Biochemist: The target is the transcription factor MBF1 from Pleistophoridae, possibly just one domain of it: MSDQDTKPLIIKKYVKKSVKQEEEVSRLVKLDVKGTKIMVHARENMKMTQKDLAGKINKPVSVVRDIEKGEEVERSVVEMVEKTLGVKVLGGK

The starting binder is an antibody Fv: VH: EVQLVESGGGLVQPGGSLRLSCAASGFTISNTFMHWVRQAPGKGLEWVAYINPSHGFTSYADSVKGRFTISADTSKNTAYLQMNSLRAEDTAVYYCARRSDFIPSPFLFYYWGQGTLVTVSS VL: DIQMTQSPSSLSASVGDRVTITCRASQSISNELAWYQQKPGKAPKLLIYSASSLASGVPSRFSGSRSGTDFTLTISSLQPEDFATYYCQQGFLGIVTFGQGTKVEIK

Where does it sit?

Structural biologist: The structures and binding changes are all computed by a model that assesses predicted interfaces; none is measured. H: and L: mark the binder's heavy and light chains, numbered sequentially, and target residues have no prefix. The heavy chain's CDR-H2 loop covers a helix end and the loop beyond it, Glu82 to Lys88. CDR-H1 reaches Met46, while CDR-H3 and the light chain gather around Lys56, which forms a salt bridge with L:Glu32.

Biochemist: The first trial has serine in place of H:Phe57 and alanine in place of L:Gly94. What happens?

Structural biologist: It comes out far behind the starting design in the prediction. H:Phe57 lies against Glu82, Lys83 and Gly86 through Lys88, while L:Gly94, in CDR-L3, grazes Lys83 and Thr84. The variant has no reliable placement. Losing the broad ring is a plausible cause, though alanine may contribute. The starting design remains the template, the best so far, on which each trial builds.

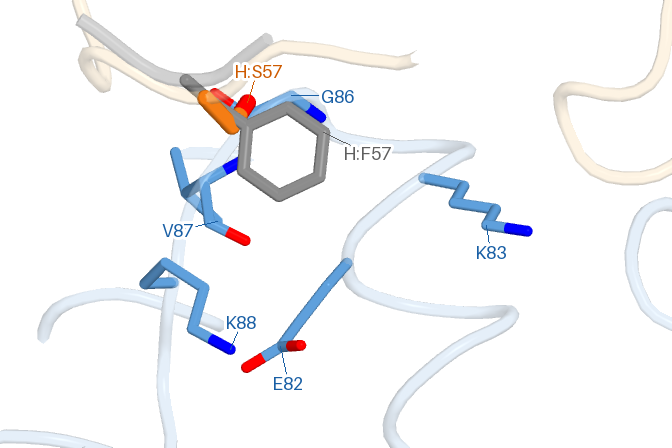
Serine in place of H:Phe57, overlaid on the template's pose near Glu82, Lys83 and Val87, with the old side chain gray, the new orange and target residues blue. In every panel, a dashed line is a polar contact in that particular model; some don't hold up in repeat predictions, and the text doesn't count them.

Biochemist: What about tryptophan in place of H:Tyr50, with glutamate in place of H:Ser105?

Structural biologist: The predicted effect is strongly negative. H:Tyr50 hydrogen-bonds to the backbone of Lys83 and Gly86, whereas H:Ser105, in CDR-H3, only brushes Lys56. The new contacts are uncertain, but tryptophan may be too bulky so close to the target's backbone.

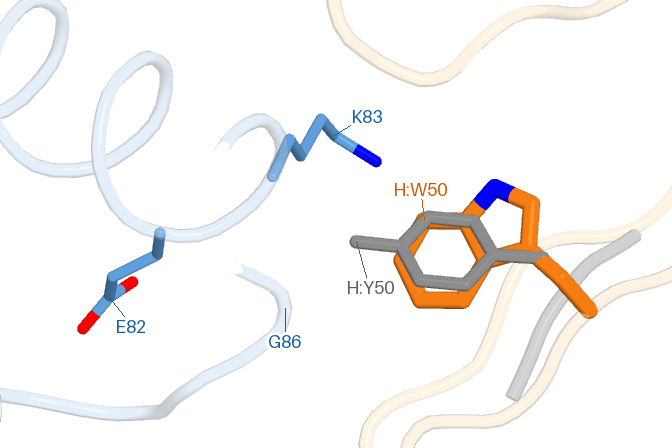
Tryptophan in place of H:Tyr50, beside Glu82, Lys83 and Gly86.

Biochemist: And histidine in place of H:Phe33, with phenylalanine in place of H:Tyr50?

Structural biologist: That comes out about level in the prediction, so the template stays. H:Phe33 touches Met46, Leu85 and Gly86; histidine keeps Met46 and hydrogen-bonds to the Leu85 backbone. H:Phe50 still rests on Gly86 but, lacking a hydroxyl, loses tyrosine's hydrogen bonds. Elsewhere, bonds to Asn45 and Met46 appear and one to Lys56 disappears, so gains and losses may cancel.

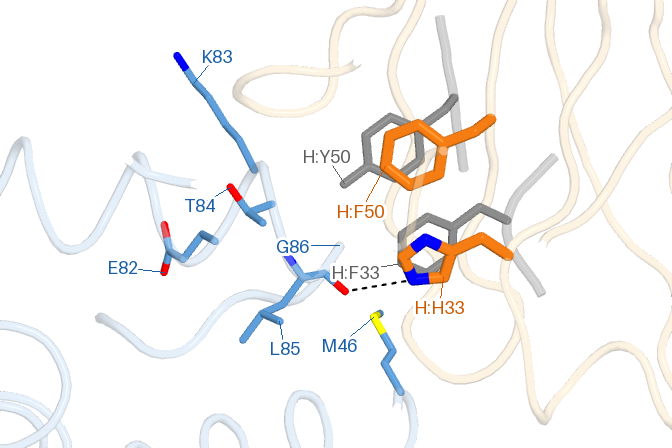
Histidine in place of H:Phe33 and phenylalanine in place of H:Tyr50, with Met46, Leu85 and Gly86.

Biochemist: Next is tryptophan in place of H:Phe57 and threonine in place of H:Pro106.

Structural biologist: This pair falls far behind in the prediction. No dependable arrangement emerges. Tryptophan may overfill the surface that phenylalanine covers, and removing the proline that rests on Thr84 could loosen CDR-H3.

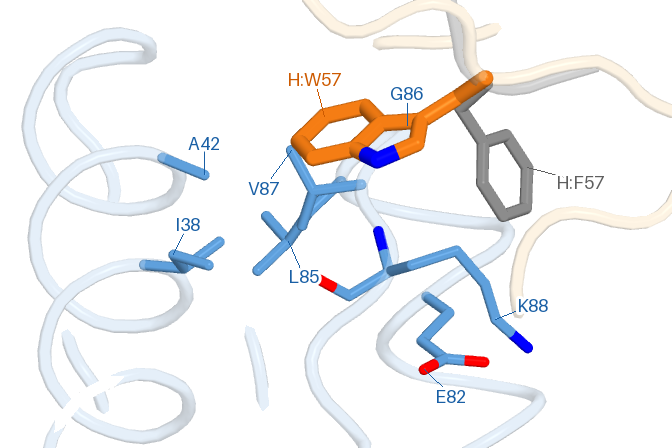
Tryptophan in place of H:Phe57, overlaid on the template's pose near Glu82, Val87 and Lys88.

Biochemist: How does tyrosine in place of H:Phe57 fare, with serine in place of L:Gly94?

Structural biologist: It comes out ahead in the prediction, and both changes enter the template. H:Tyr57 keeps the ring's contacts and adds a hydrogen bond to the Lys83 backbone. Where glycine hardly reached the target, L:Ser94 lies against Lys83, bonds to it through its own backbone, and hydrogen-bonds to Thr84. Both seem to add polar contacts without sacrificing packing, so neither gets sole credit.

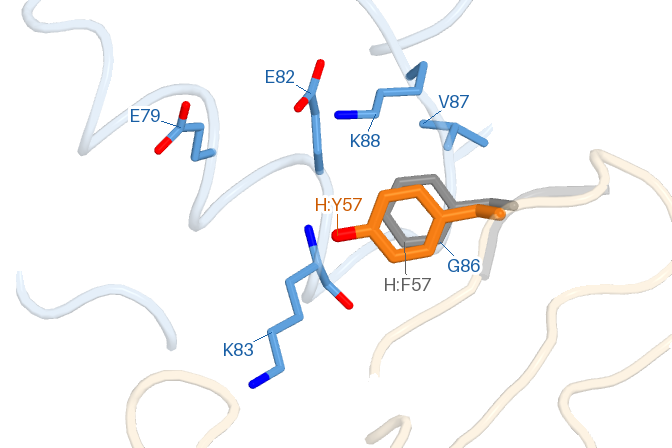
Tyrosine in place of H:Phe57, with Glu82, Lys83 and Gly86 through Lys88.

Biochemist: Then leucine in place of H:Arg99 and lysine in place of L:Leu93?

Structural biologist: The predicted effect is large and negative. H:Arg99 only skims Met46, but L:Leu93 nestles against Ile57, Asn58 and Met80 and shares a backbone hydrogen bond with Lys56. The variant cannot be placed with confidence. A charge on that largely hydrophobic patch could be costly.

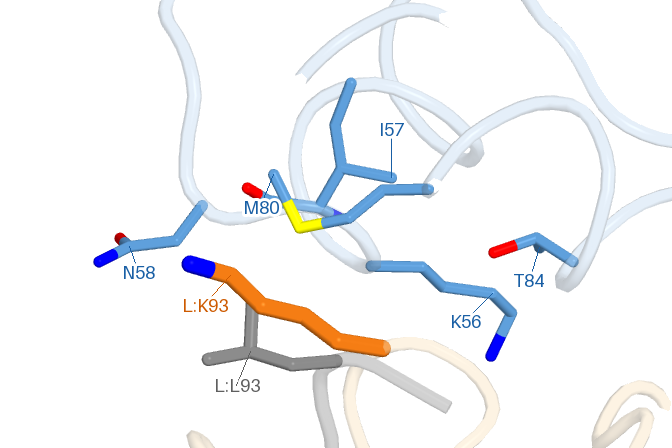
Lysine in place of L:Leu93, overlaid on the template's pose near Lys56, Ile57 and Met80.

Biochemist: What of aspartate in place of H:Asn52, with phenylalanine back in place of H:Tyr57?

Structural biologist: In the prediction it ends up far behind, without a trustworthy pose. H:Asn52 sits on Gly86 and hydrogen-bonds to its backbone. Aspartate lacks the amide's hydrogen-bond donor and may be repelled by backbone carbonyls. Phenylalanine gives up a hydroxyl, but it fits the starting design, so I suspect aspartate more.

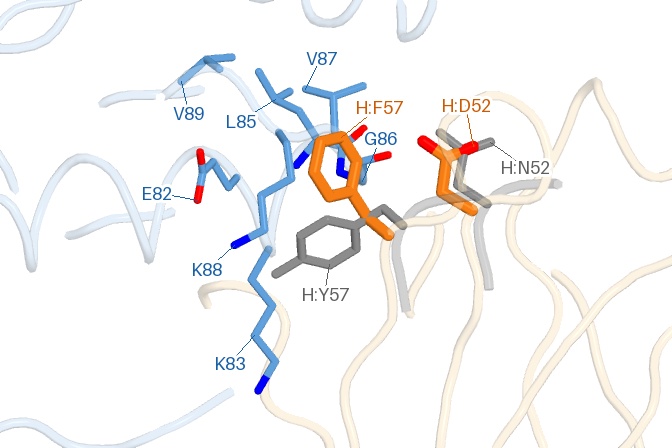
Phenylalanine in place of H:Tyr57 and aspartate in place of H:Asn52, overlaid on the template's pose near Lys83 and Gly86.

Biochemist: Now threonine in place of H:Pro104 and glutamate in place of H:Phe107.

Structural biologist: The predicted effect is sharply negative. H:Glu107 gains a salt bridge to Lys56, where phenylalanine merely grazed Lys83. However, H:Thr104, touching Lys47 and Met48, loses the backbone hydrogen bond that proline made to Lys56. Contacts from H:Tyr57 and L:Ser94 to Lys83, and from H:Pro106 to Thr84, also go. The new charge pair apparently cannot repay those losses.

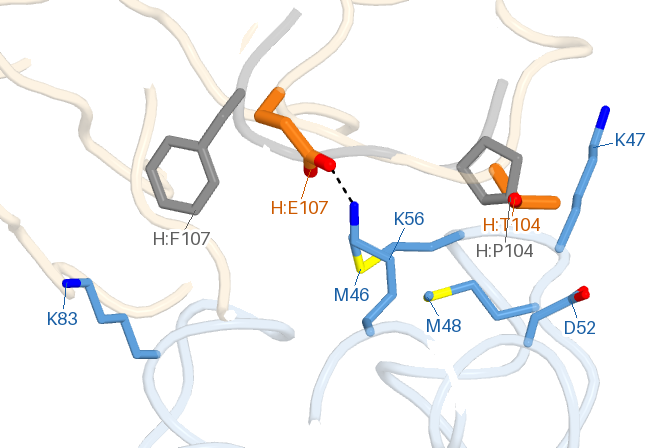
Threonine in place of H:Pro104 and glutamate in place of H:Phe107, with Lys47, Met48 and Lys56.

Biochemist: And tryptophan in place of H:Tyr57, with tyrosine in place of L:Phe92?

Structural biologist: Far behind in the prediction, with no settled geometry. The changes affect H:Tyr57, with its bond to Lys83, and the ring that leans on Asn58. Tryptophan at this heavy-chain position again accompanies a large setback, suggesting a size limit, though neither trial isolates it.

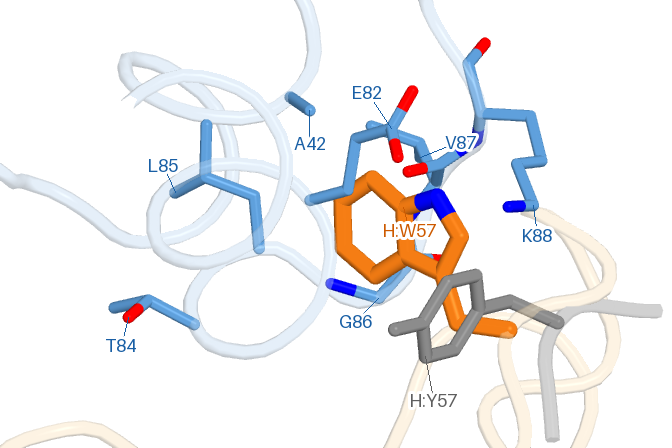
Tryptophan in place of H:Tyr57, overlaid on the template's pose near Glu82, Gly86 and Val87.

Biochemist: What about asparagine in place of L:Phe92 and glutamine in place of L:Leu93?

Structural biologist: The predicted effect is roughly neutral, and neither is carried forward. L:Asn92 trades packing against Asn58 for a hydrogen bond to the Gly55 backbone. L:Gln93 preserves leucine's contacts with Ile57, Asn58 and Met80, plus the backbone bond to Lys56. Uncharged polar side chains seem acceptable here.

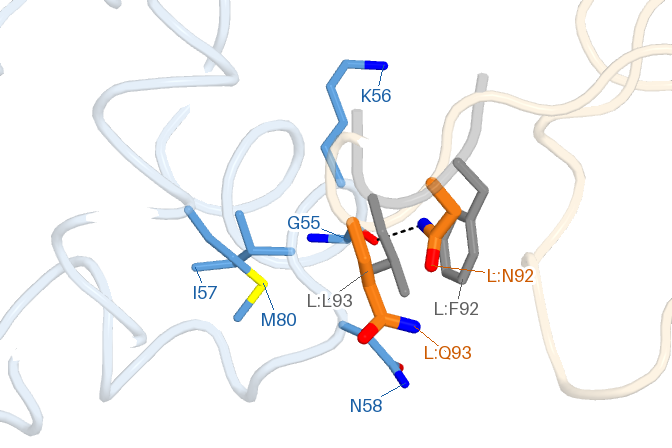
Glutamine in place of L:Leu93 and asparagine in place of L:Phe92, with Gly55 through Asn58 and Met80.

Biochemist: Next, valine in place of H:Tyr57 and leucine in place of H:Pro104.

Structural biologist: The prediction puts this far behind. Valine reaches only Gly86 and Val87, giving up Glu82, Lys83 and Lys88. H:Leu104 touches Lys47 instead of Met48 and Lys56. The binder shifts and H:Pro106 leaves Thr84, suggesting that the replaced residues help set its orientation.

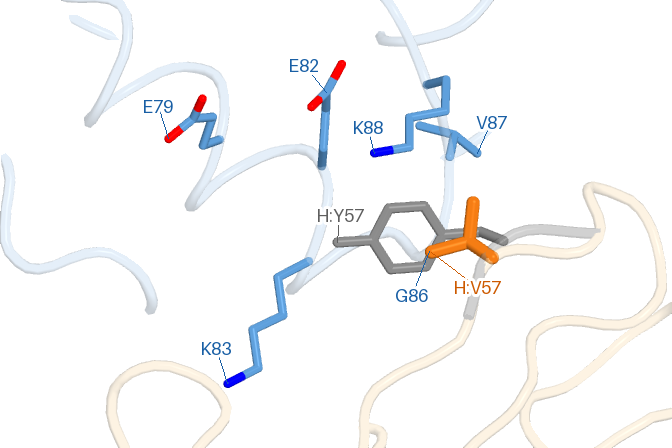
Valine in place of H:Tyr57, with Glu82, Lys83, Gly86 and Val87.

Biochemist: How about alanine in place of H:Ser59 and aspartate in place of L:Ser94?

Structural biologist: Their predicted effect is heavily negative. Both serines touch Lys83, and L:Ser94 also bonds to Thr84. An acid near lysine might look attractive, but no convincing complex emerges. Perhaps this spot cannot accommodate a carboxylate, which is costly to strip of water.

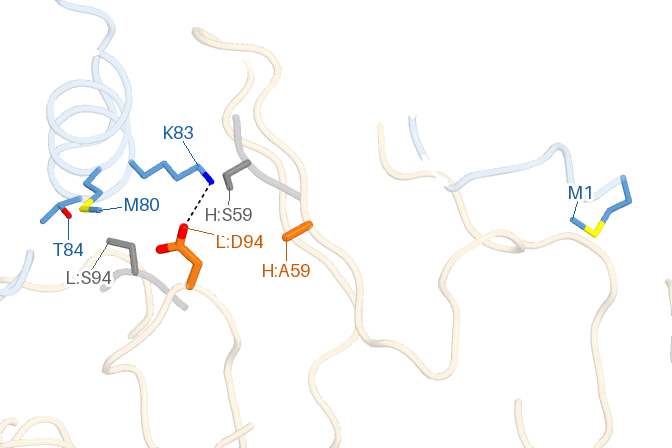
Aspartate in place of L:Ser94 and alanine in place of H:Ser59, with Met80, Lys83 and Thr84.

Biochemist: And tyrosine in place of L:Phe92, with glutamate in place of L:Ser94?

Structural biologist: That also lands far behind in the prediction, its placement unresolved. Glutamate may disrupt serine's close fit against Lys83 and Thr84. But tyrosine at the position facing Asn58 has also appeared in an earlier setback, so either could be responsible.

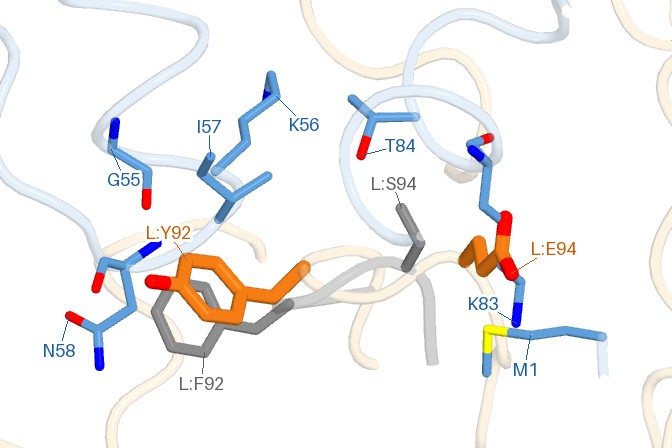
Tyrosine in place of L:Phe92 and glutamate in place of L:Ser94, overlaid on the template's pose near Asn58, Lys83 and Thr84.

Biochemist: What happens with leucine in place of H:Phe33 and aspartate in place of H:Ser105?

Structural biologist: The predicted effect is positive, and this becomes the template. Where serine made only glancing contacts, H:Asp105 presses against Lys56 and forms a salt bridge. H:Leu33 keeps Met46 but releases Leu85 and Gly86. H:Asn52 gains a hydrogen bond to the Leu85 backbone, and H:Arg99 one to the Met46 backbone. Meanwhile H:Pro104 trades Met48 and Lys56 for Asp52, and H:Tyr57 loses its bond to Lys83. The charge pair plausibly helps, though the smaller leucine may also let its neighbors settle closer.

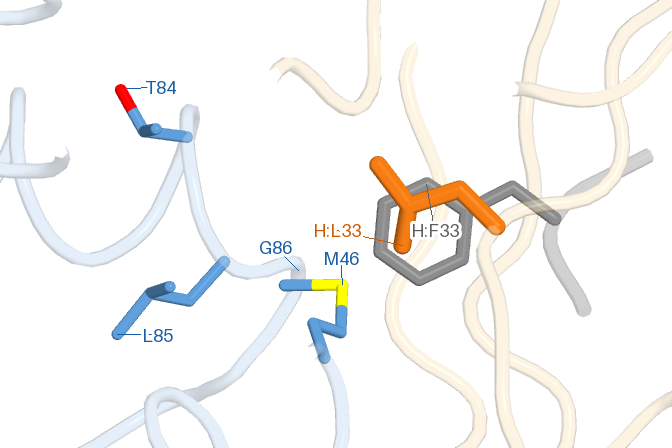
Leucine in place of H:Phe33, with Met46, Leu85 and Gly86.

Biochemist: Then methionine in place of H:Tyr57 and serine in place of H:Pro104?

Structural biologist: It comes out behind in the prediction. Methionine retains Glu82, Gly86 and Val87 but misses Lys83 and Lys88. H:Ser104 keeps the Asp52 contact and adds a hydrogen bond there, while H:Pro106 loses contact with Met46. A flexible chain probably covers this surface less well than a flat ring.

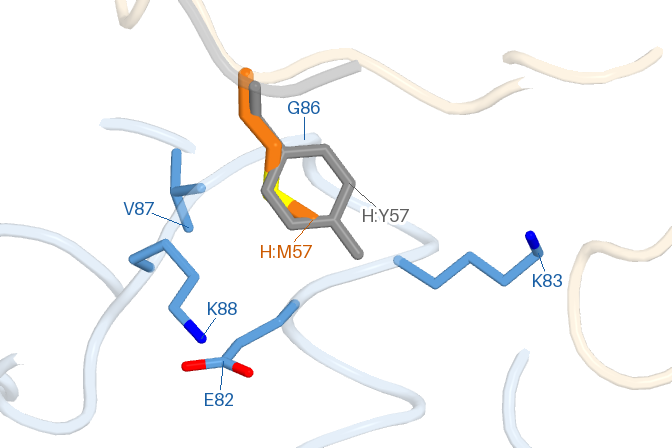
Methionine in place of H:Tyr57, with Glu82, Lys83 and Gly86 through Lys88.

Biochemist: What of valine in place of H:Asn52 and threonine in place of H:Tyr57?

Structural biologist: A strongly negative predicted effect, with no credible pose to inspect. Valine's side chain cannot reproduce asparagine's bonds to the Leu85 and Gly86 backbone, and threonine is probably too short to span tyrosine's patch.

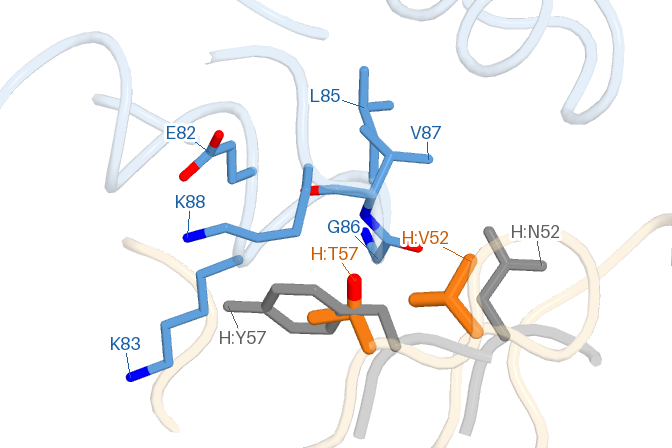
Threonine in place of H:Tyr57 and valine in place of H:Asn52, overlaid on the template's pose near Leu85, Gly86 and Val87.

Biochemist: Now leucine in place of H:Phe107 and threonine in place of L:Ser94.

Structural biologist: This trial comes out far behind in the prediction. H:Phe107 rests on Thr84, whereas leucine only brushes Lys56. L:Thr94 touches Met80, Lys83 and Thr84 but lacks serine's hydrogen bond to Thr84. A poorer fit there may matter, but packing increases elsewhere, so the contacts do not fully explain so large a drop.

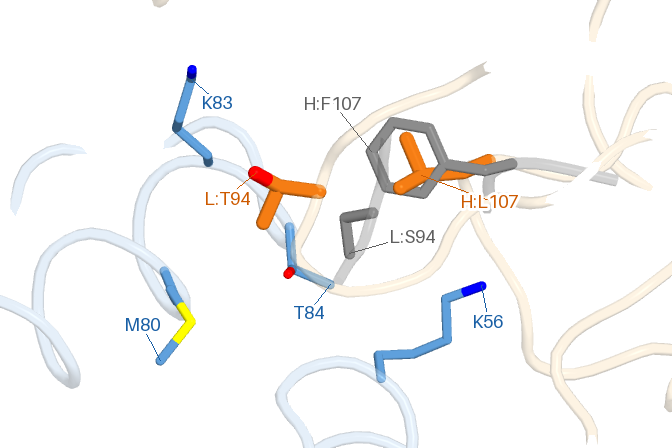
Threonine in place of L:Ser94 and leucine in place of H:Phe107, with Lys56, Met80, Lys83 and Thr84.

Biochemist: And arginine in place of H:Tyr50, with glutamine in place of H:Asn52?

Structural biologist: The predicted effect is severely negative, and the binder's position is uncertain. Both original residues lie on Gly86 and hydrogen-bond to the target's backbone. Longer, more flexible side chains may overshoot those partners, and arginine brings positive charge near Lys83.

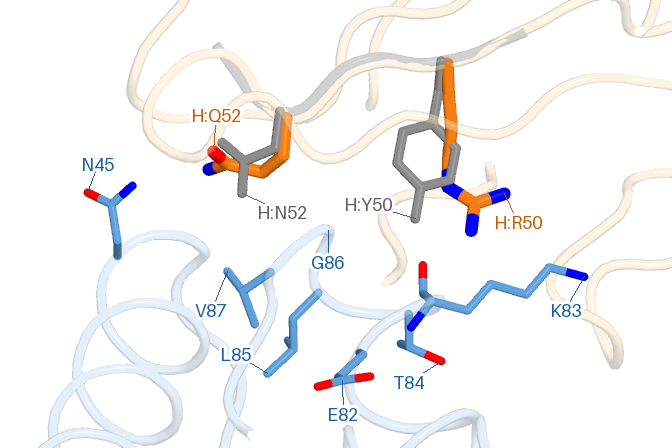
Glutamine in place of H:Asn52 and arginine in place of H:Tyr50, overlaid on the template's pose near Lys83, Leu85 and Gly86.

Biochemist: Which design is best overall?

Structural biologist: The template carrying H:Leu33, H:Tyr57, H:Asp105 and L:Ser94, which comes out far ahead of the start in the prediction and has a confidently modelled interface: VH: EVQLVESGGGLVQPGGSLRLSCAASGFTISNTLMHWVRQAPGKGLEWVAYINPSHGYTSYADSVKGRFTISADTSKNTAYLQMNSLRAEDTAVYYCARRSDFIPDPFLFYYWGQGTLVTVSS VL: DIQMTQSPSSLSASVGDRVTITCRASQSISNELAWYQQKPGKAPKLLIYSASSLASGVPSRFSGSRSGTDFTLTISSLQPEDFATYYCQQGFLSIVTFGQGTKVEIK

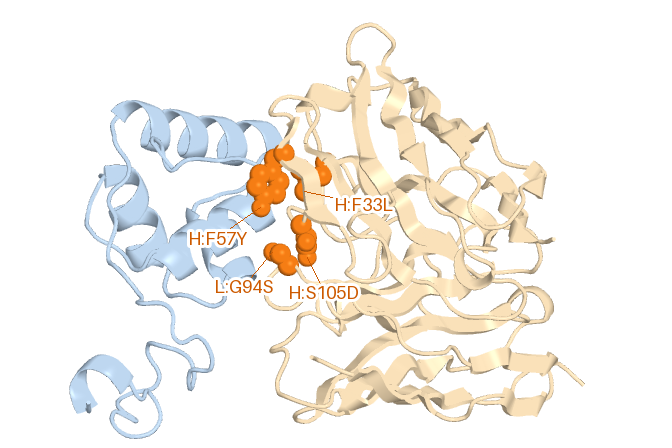
The whole final complex, target pale blue and binder pale orange, with side chains that differ from the start as orange spheres.

Biochemist: So what does this target want from a binder?

Structural biologist: The changes come in pairs, so individual preferences are inferences. Along Glu82 to Lys88, the predictions favor a single aromatic ring at H:Tyr57, with H:Tyr50 and the short amide of H:Asn52 meeting exposed backbone. At Thr84 they favor the ring of H:Phe107 and the small hydroxyl of L:Ser94. Lys56 suits the acids H:Asp105 and L:Glu32, together with backbone bonds from CDR-L3. H:Leu33 covers Met46, and L:Leu93 covers Ile57 and Met80, although these positions and L:Phe92 appear to tolerate some neutral polar replacements.

The predictions favor keeping the CDR-H3 prolines and H:Asn52. They argue against tryptophan or nonaromatic residues in place of H:Tyr50 or H:Tyr57, lysine in place of L:Leu93, and acidic or branched residues in place of L:Ser94. New polar contacts fare best when the surrounding packing largely survives.